# Designing an antibody Fv against a bacterial toxin

How can antibody loops cover a surface where hydrophobic side chains alternate with charged ones? This site, on the toxin component of a bacterial toxin-antitoxin system, spreads that mixture across strands, loops and a helix. A binder has to bury the greasy parts without leaving polar groups short of partners. All structures and outcomes here are computed, and none comes from an experiment.

Target sequence: MEFEFDSNKSAINKTKHGIDFIEAQKLWTDVNRIEISARTEDEARFLVIAKIADKHWSGVITYRNDKIRIISVRRSRNEEVKIYES

Starting Fv: VH: QVQLVQSGAEVKKPGSSVKVSCKASGGTSKILSISWVRQAPGQGLEWMGWIIFALGTTNYAQKFQGRVIITADESSNTAYMELNSLKSEDTAVYYCAKLMLVPIYRSGLTFGQVLDIWGQGTMVTVSS VL: DIVLTQTPLSLPVSLGDQASISCRSSQSTSPLIGHTDVHWYLQKPGQSPKLLIYKISNRFSGVPDRFSGSGSGTDFTLKISRVEAEDLGVYFCSQADLYMRPTFGAGTKLELK

This is the structural model for those sequences.
Amino acid sequence: MEFEFDSNKSAINKTKHGIDFIEAQKLWTDVNRIEISARTEDEARFLVIAKIADKHWSGVITYRNDKIRIISVRRSRNEEVKIYES
Amino acid sequence: QVQLVQSGAEVKKPGSSVKVSCKASGGTSKILSISWVRQAPGQGLEWMGWIIFALGTTNYAQKFQGRVIITADESSNTAYMELNSLKSEDTAVYYCAKLMLVPIYRSGLTFGQVLDIWGQGTMVTVSS
Amino acid sequence: DIVLTQTPLSLPVSLGDQASISCRSSQSTSPLIGHTDVHWYLQKPGQSPKLLIYKISNRFSGVPDRFSGSGSGTDFTLKISRVEAEDLGVYFCSQADLYMRPTFGAGTKLELK
């Protein structure tokens, strides 16, 4: 499983949300992570809901050239936690 | 065991609208997502769209974009499908079906477009 | 949109026969993207469709082990090792595209000779 991302966006994400896109790769170690379609017009995007330790995170990703491109990551909203814990 | 119970058959005139309900009942499980599929007499299955209840996110088949509206009431465990500007070609049985979470490669789960529980179907007849 | 081509469209059998139904897709499945696999449904006369096989080869709960699915890439097969009367009906394959938009094949009617 290979990842890619914009390093400037990763740094901004760390400042805004407390996680960069290197740390966010830990979401893929959660065997209970849930991936669902996100709303997109041109490029298919997916919402990944997963836990790191006891915290729920929601990442927006796309698939490019057999790689996972991480676009943004934030703490999960209550409705996203509800889906994960269902 | 979860069951999906749909509203009753409807007879409609061309140009009107229909709204079919799909209520999940039985057990303690909440429905996370519902898909709508129709079947014209003697024909195959045609996907119309789905909704994810908690997020309100929808996805519609291109053929129905602009005519179909799928909504959900999470508190009553009920999904709705409204089809507008009805034509005789819309005569069909309309099914709701539950989307199942399925494993992803290596690990994790997705709404992989697997429909594990289907409602009984609602016949909608459009005639002049 | 994905085009799923099922063959044959009609499959006459005797009870106890082995049956094989093909589904060919215009798009390959992806092991990285977990929602592009092929699934199989049975619709018995007068009934709603029911899930048989999901993700190519996994039998859904309560489905007898005489049903098996296989395939990769664009070619998928459903097999019934010994057809019983309760297996008669129309079989549909299904696959979703990258945007999680499913398509169904036209169906294969399994019927008595």
């Amino acid at each position: 499983m290979e990842f890619e991302f914009d390093s400037n966006k990763s740094a901004i994400n760390k400042t805004k949300h407390g996680i960069d896109f290197i740390e966010a790769q830990k979401l893929w170690t959660d065997v209970n992570r849930i991936e669902i379609s996100a709303r997109t017009e041109d490029e298919a995007r997916f919402l990944v809901i997963a836990k790191i330790a006891d915290k729920h995170w929601s990442g927006v990703i796309t698939y490019r050239n057999d790689k996972i491109r991480i676009i943004s990551v934030r703490r999960s909203r209550n409705e996203e936690v509800k889906i994960y814990e269902s | 065991q979860v069951q999906l119970v749909q509203s009753g058959a409807e007879v409609k005139k061309p140009g009107s609208s229909v709204k079919v309900s799909c209520k999940a009942s039985g057990g303690t499980s909440k429905i996370l997502s519902i898909s709508w599929v129709r079947q014209a007499p003697g024909q195959g299955l045609e996907w119309m769209g789905w909704i994810i209840f908690a997020l309100g996110t929808t996805n519609y088949a291109q053929k129905f974009q602009g005519r179909v509206i799928i909504t959900a009431d999470e508190s009553s465990n009920t999904a709705y499908m409204e089809l507008n500007s009805l034509k005789s070609e819309d005569t069909a049985v309309y099914y709701c079906a539950k989307l199942m979470l399925v494993p992803i490669y290596r690990s994790g789960l997705t709404f992989g477009q697997v429909l594990d529980i289907w409602g009984q179907g609602t016949m909608v007849t459009v005639s002049s | 949109d994905i085009v799923l081509t099922q063959t044959p469209l009609s499959l006459p059998v005797s009870l106890g026969d082995q049956a094989s139904i093909s589904c060919r897709s215009s798009q390959s499945t992806s092991p990285l993207i977990g929602h592009t696999d092929v699934h199989w449904y049975l619709q018995k006369p007068g009934q709603s469709p029911k899930l048989l096989i999901y993700k190519i080869s996994n039998r859904f709960s309560g489905v007898p082990d005489r049903f098996s699915g296989s395939g990769s890439g664009t070619d998928f097969t459903l097999k019934i090792s010994r057809v019983e009367a309760e297996d008669l009906g129309v079989y549909f394959c299904s696959q979703a595209d990258l945007y999680m938009r499913p398509t169904f094949g036209a169906g294969t009617k399994l019927e008595l000779k």

H: and L: mark the antibody's heavy and light chains, numbered sequentially along each chain, and unprefixed residues belong to the target. Each mutant is built on and compared with the reference, the best design so far.

1. What does H:Leu101Asn/L:Gly34Pro do? The leucine, in CDR-H3, rests on Ile34, while the CDR-L1 glycine has no stable contact. Prediction: affinity decreases. The mutant has no reliable bound arrangement. Losing a hydrophobic contact may matter, but the two substitutions cannot be separated here.

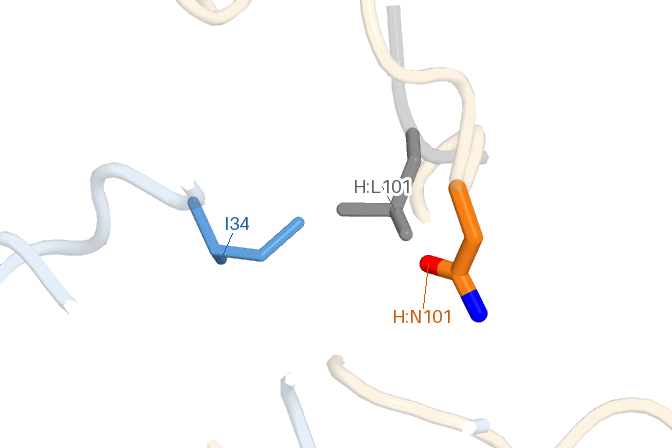
H:Leu101Asn beside Ile34, with the old side chain gray, the new one orange and the target blue. The close-ups each come from a single predicted structure, whose polar contacts are dashed; the text goes by what most predictions agree on, which may be fewer bonds.

2. How does L:Leu32Ala/L:Leu98Ile fare? L:Leu32 lies against Tyr63, Asp66 and Ile68, and L:Leu98, in CDR-L3, grazes Ala44 and Phe46. Prediction: affinity is about unchanged, so the reference stays. The alanine only brushes Tyr63 and Asp66, while the isoleucine settles against Ala44. A loss and a gain may cancel, or neither may matter much.

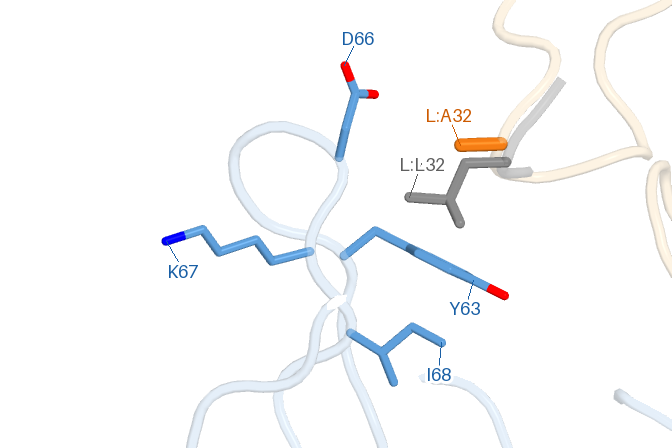
L:Leu32Ala with Tyr63, Asp66, Lys67 and Ile68.

3. What about H:Met100Val? This CDR-H3 methionine makes no lasting contact with the target. Prediction: binding weakens sharply. No dependable pose emerges, and direct contacts offer no explanation. A β-branched residue might disturb the base of the loop.

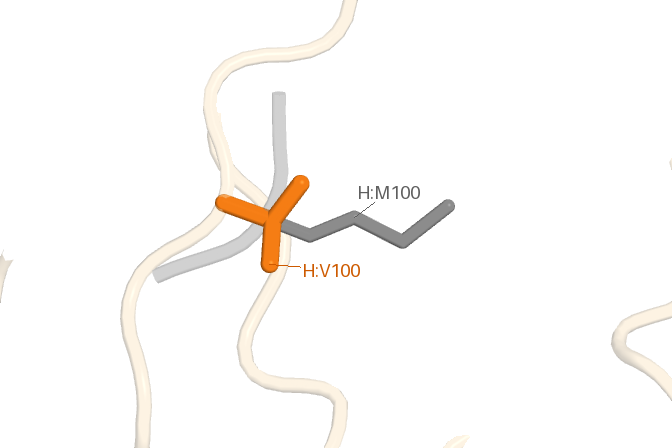
H:Met100Val, with no target residue close enough to draw.

4. What follows from H:Leu55Phe/H:Leu115Glu/L:Gly34Pro/L:Tyr99Asn? H:Leu55, in CDR-H2, meets the helix at Glu79, Glu80 and Ile83, and L:Tyr99 covers Ala44. The other two have no steady partner. Prediction: affinity increases greatly, and this mutant becomes the reference. H:Phe55 reaches Ile36 and Leu47 as well as Glu79 and Ile83, plausibly filling a hydrophobic patch between strands and helix. L:Pro34 and L:Asn99 touch the target lightly, and H:Glu115 stays clear. In CDR-H3, H:Pro103 and H:Tyr105 gain backbone hydrogen bonds to Ser37 and Glu35, and H:Ile104 meets Ile36. Meanwhile H:Ile52, H:Ala54 and H:Leu101 lose their contacts. No single substitution can take the credit.

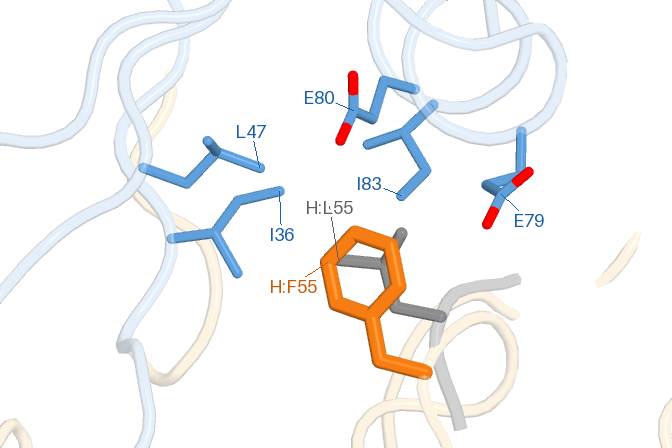
H:Leu55Phe among Ile36, Leu47, Glu79, Glu80 and Ile83.

5. Where does H:Leu32Ser/H:Tyr105Trp/H:Ser107Asp/L:Asn99Ala lead? H:Leu32, in CDR-H1, touches Ile83, and H:Tyr105 lies along Glu35. H:Ser107 hydrogen-bonds to the backbone of Val31 and Arg33, while L:Asn99 skims Ser37, Thr40 and Ala44. Prediction: there is a large drop in affinity. The tryptophan keeps Glu35 and adds Phe46, and the alanine remains peripheral. However, H:Ser32 loses contact and H:Asp107 retains only its backbone bond to Arg33. One possible cost is that a carboxylate cannot donate hydrogen bonds as a hydroxyl does.

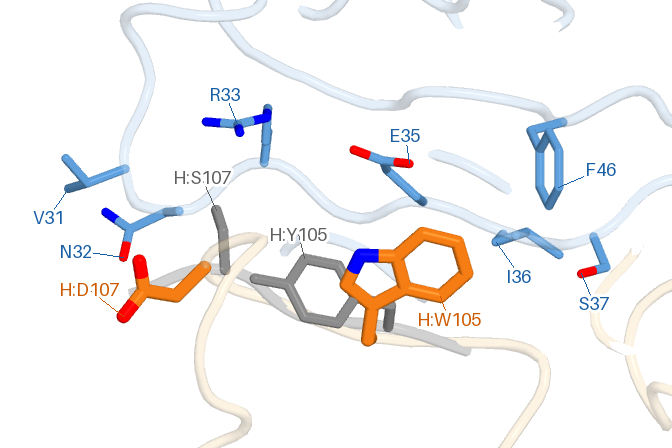
H:Tyr105Trp and H:Ser107Asp with Val31 through Arg33, Glu35 through Ser37, and Phe46.

6. What is the effect of H:Pro103Ile/L:His35Tyr? The proline's backbone bonds to Ser37, and the histidine sits against Phe46. Prediction: the pair weakens binding considerably. The tyrosine keeps Phe46, but the isoleucine loses the backbone bond and H:Phe55 leaves Glu79. Proline may hold the loop in shape for strand pairing, though the tyrosine could share the blame.

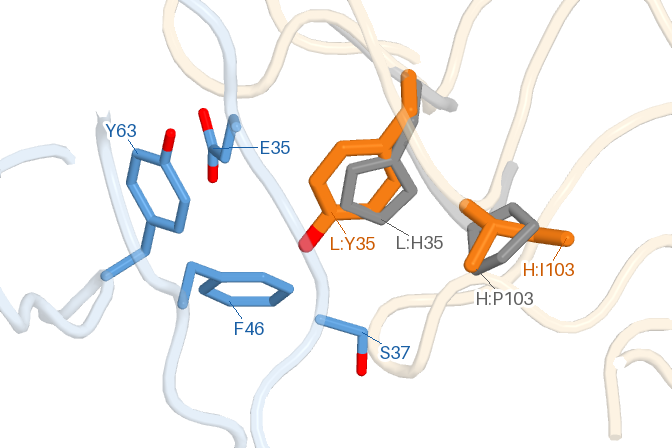
H:Pro103Ile and L:His35Tyr with Glu35, Ser37, Phe46 and Tyr63.

7. How does H:Phe55Met/H:Arg106Ile compare? The phenylalanine spans Ile36, Leu47, Glu79 and Ile83. The arginine leans on Ile34 and hydrogen-bonds to Ser86 and the Ile83 backbone. Prediction: affinity falls steeply. Methionine keeps only Ile83, and isoleucine only Ile34. Small gains at Ser86 and Ala44 elsewhere apparently cannot offset losing both the ring's coverage and the arginine's bonds.

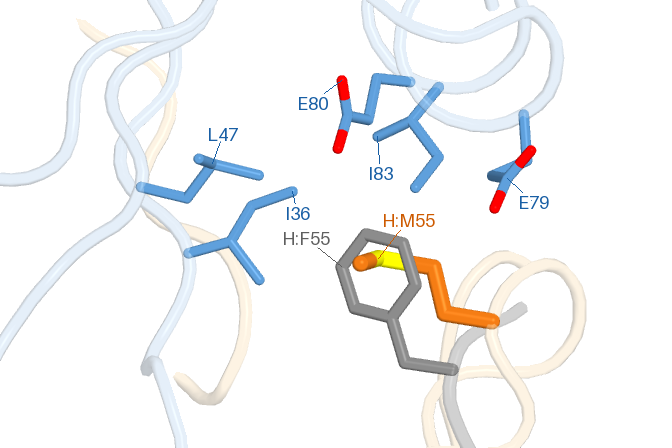
H:Phe55Met with Ile36, Leu47, Glu79, Glu80 and Ile83.

8. What happens with H:Leu101Asn/L:Asp37Pro? Neither original residue steadily touches the target in the current reference. Prediction: affinity increases, giving a new reference. The replacements make no contact either, but H:Ala54 regains Ile83, so the effect is probably indirect. Both substitutions of mutant 1 are now carried forward. H:Leu101 had already left Ile34, which may make it easier to replace.

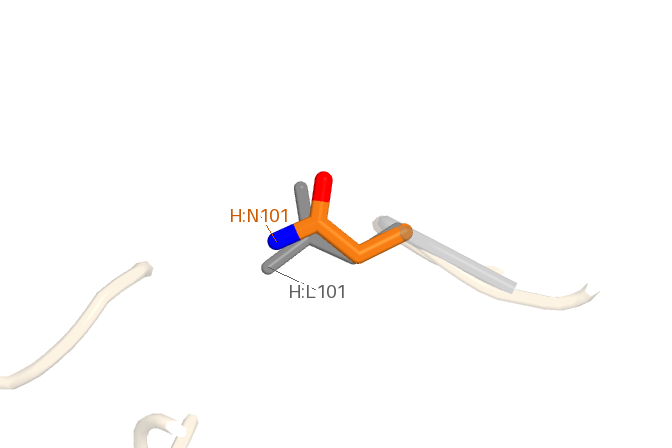
H:Leu101Asn, with no target residue within drawing range.

9. Does L:Val38Leu make a difference? This CDR-L1 valine has no regular partner on the target. Prediction: binding is essentially the same, and the reference is retained. Leucine also stays out of the interface, and its extra carbon seems to be tolerated.

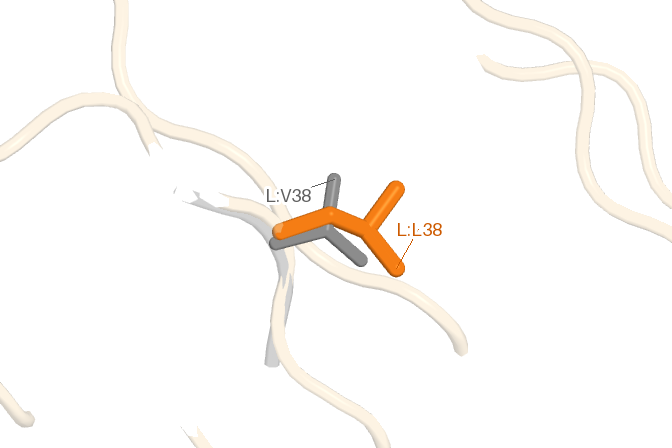
L:Val38Leu, with no target residue near enough to show.

10. What comes of H:Leu32Tyr/H:Arg106Ser/H:Ser107Asp/L:Pro34Arg? H:Leu32 contacts Ile83 and Ser86, and L:Pro34 contacts Glu35 and Tyr63. H:Arg106 links Ile34 with the Ile83 backbone, while H:Ser107 bonds to Val31 and Arg33. Prediction: affinity decreases greatly. The complex cannot be modelled with confidence, so no new contacts can be read. Removing neighboring hydrogen-bond donors from CDR-H3 is one plausible cause among several.

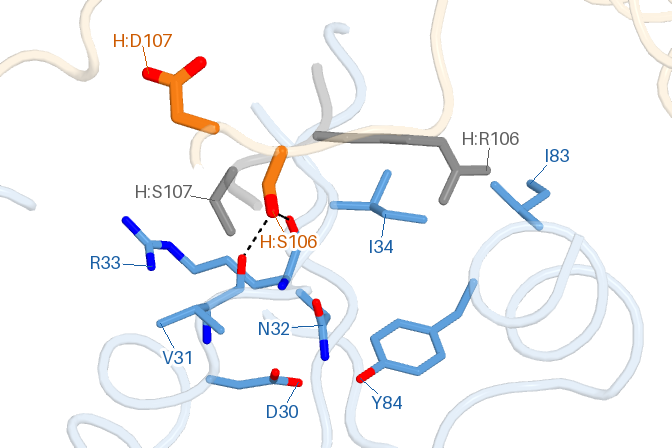
H:Arg106Ser and H:Ser107Asp with Asp30 through Ile34, Ile83 and Tyr84.

11. What does H:Ala54Arg change? The alanine's methyl group sits against Ile83 on the helix. Prediction: the substitution weakens binding. Arginine keeps Ile83 and reaches Glu79, but it also brings positive charge close to Lys82. That repulsion probably outweighs the added contact.

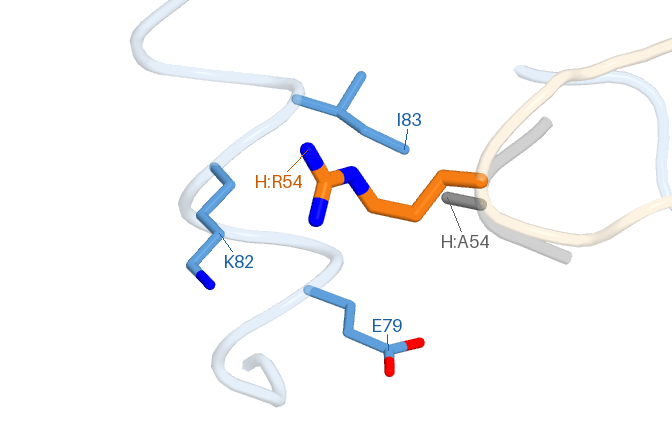
H:Ala54Arg near Glu79, Lys82 and Ile83.

12. How is L:Ile33Trp received? This CDR-L1 isoleucine lies against Tyr63. Prediction: affinity declines. Tryptophan meets the same tyrosine without finding another partner, and H:Ala54 loses Ile83. The bulky ring may nudge the whole Fv, although the contacts do not settle the matter.

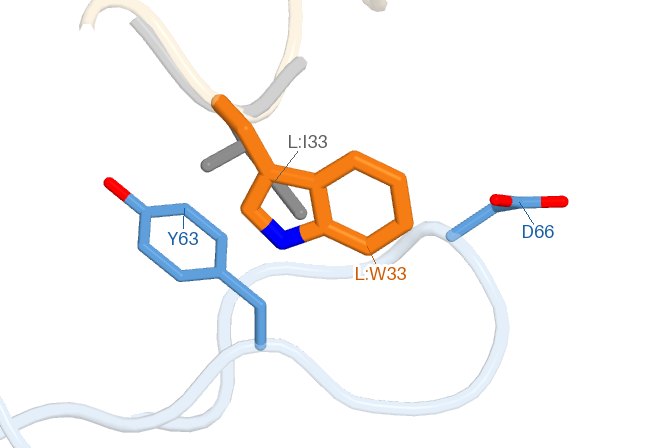
L:Ile33Trp beside Tyr63 and Asp66.

13. What results from H:Leu32Lys/L:Leu32Phe? The heavy-chain leucine touches Ile83 and Ser86, and the light-chain one nestles among Tyr63, Asp66, Lys67 and Ile68. Prediction: binding is weaker. The lysine merely grazes Lys82 and Ser86, and the phenylalanine keeps only Asp66, though H:Arg106 gains a bond to the Tyr84 backbone. Since mutant 2 shed contacts at L:Leu32 without a net cost, the ring's bulk or the lysine's charge may matter more than that loss.

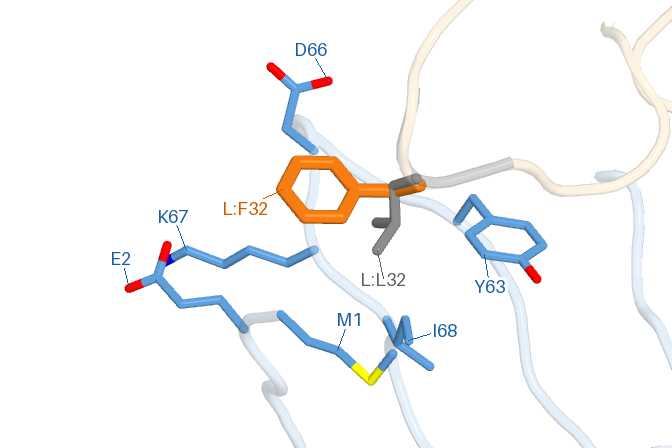
L:Leu32Phe with Met1, Glu2, Tyr63, Asp66, Lys67 and Ile68.

14. What about H:Phe111Pro? This CDR-H3 residue touched Ile36 in the starting design but has no stable contact now. Prediction: the substitution strengthens binding and enters the reference. Proline also stays off the target. H:Arg106 gains a bond to the Tyr84 backbone, while H:Ser107 lies less closely against Arg33. The Tyr84 bond also appeared in mutant 13, so it guarantees nothing. Proline may help by stiffening the loop.

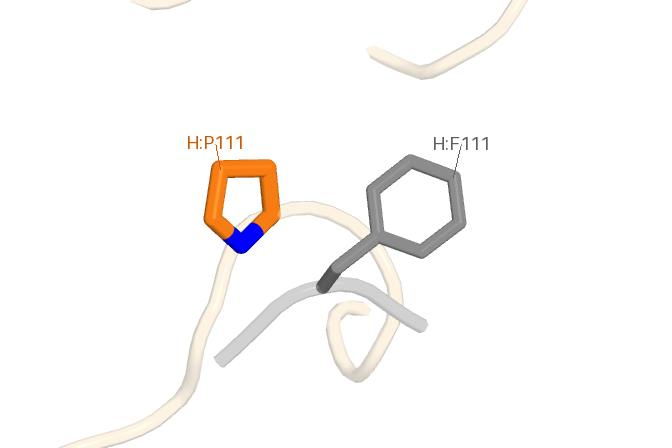
H:Phe111Pro, with no target residue close enough to appear.

15. How does H:Leu32Asn/H:Trp50Ser/H:Gly108Thr/L:Asn99Ser behave? H:Leu32 touches Ser86, H:Trp50 covers Ser37, and H:Gly108 shares a backbone bond with Val31. L:Asn99 brushes Ser37, Thr40 and Ala44. Prediction: a large loss of affinity follows. H:Asn32, H:Thr108 and L:Ser99 add hydrogen bonds to Ser86, Val31 and Ser37, respectively, but H:Ser50 loses contact. H:Pro103 also loses its Ser37 bond, H:Phe55 leaves Leu47, and H:Arg106 trades Tyr84 for Ser86. The new bonds and some extra isoleucine contacts seem unable to make up for a disturbed center.

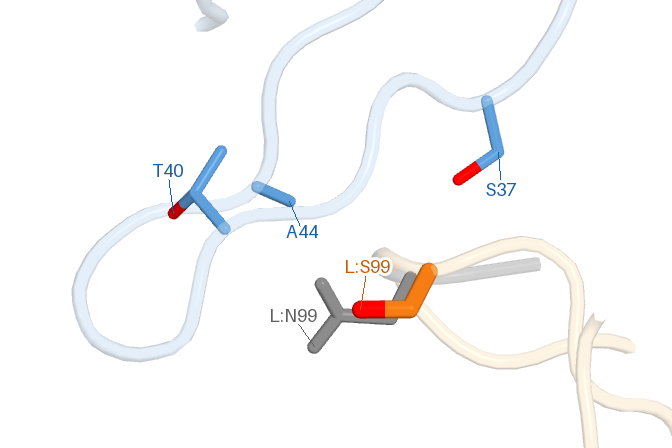
L:Asn99Ser with Ser37, Thr40 and Ala44.

16. What does H:Arg106Tyr do? The arginine lies across Ile34 and hydrogen-bonds to the backbone of Ile83 and Tyr84. Prediction: affinity decreases. Tyrosine keeps Ile34 but forms neither bond, and H:Leu32 leaves Ser86. Gains elsewhere at Arg33, Tyr63 and Asp66 fall short. Arginine probably suits this spot because its long chain covers Ile34 while its tip reaches carbonyls at the end of the helix.

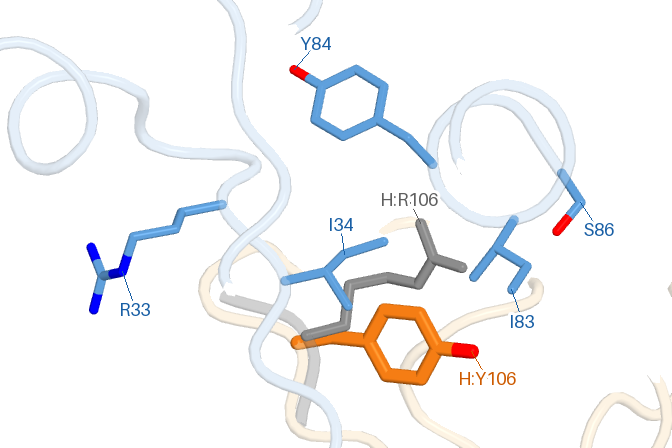
H:Arg106Tyr with Arg33, Ile34, Ile83, Tyr84 and Ser86.

The best design overall is mutant 14, which has a confidently modelled interface and is predicted to bind far more strongly than the starting Fv. It carries H:Leu55Phe/H:Leu101Asn/H:Phe111Pro/H:Leu115Glu/L:Gly34Pro/L:Asp37Pro/L:Tyr99Asn.

Final Fv: VH: QVQLVQSGAEVKKPGSSVKVSCKASGGTSKILSISWVRQAPGQGLEWMGWIIFAFGTTNYAQKFQGRVIITADESSNTAYMELNSLKSEDTAVYYCAKLMNVPIYRSGLTPGQVEDIWGQGTMVTVSS VL: DIVLTQTPLSLPVSLGDQASISCRSSQSTSPLIPHTPVHWYLQKPGQSPKLLIYKISNRFSGVPDRFSGSGSGTDFTLKISRVEAEDLGVYFCSQADLNMRPTFGAGTKLELK

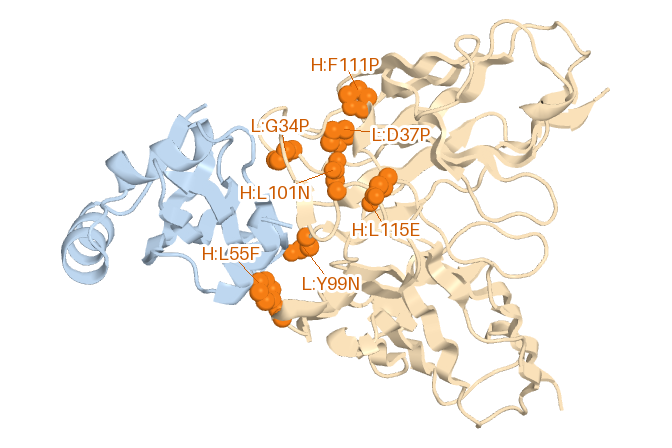
The final complex, with the target pale blue, the binder pale orange and the side chains that differ from the start as orange spheres.

The predictions favor a binder whose CDR-H3 pairs its backbone with Val31, Arg33, Glu35 and Ser37. That stretch includes H:Pro103, a small hydroxyl at H:Ser107, and H:Arg106 to cover Ile34 and bond to the helix end. They also favor an aromatic H:Phe55 across Ile36, Leu47 and Ile83, a small H:Ala54 beside it, and H:Trp50 over Ser37. Medium-sized hydrophobic residues suit the edges, with H:Leu32 near Ser86 and L:Leu32 and L:Ile33 at Tyr63. Several of these preferences rest on combined substitutions, and only H:Ala54, H:Arg106 and L:Ile33 are tested alone.

Away from the contact surface, the predictions favor keeping H:Met100 and introducing H:Pro111. They argue against positive charge near Lys82, large rings near Tyr63, and trading CDR-H3's hydrogen bonds for extra peripheral contact.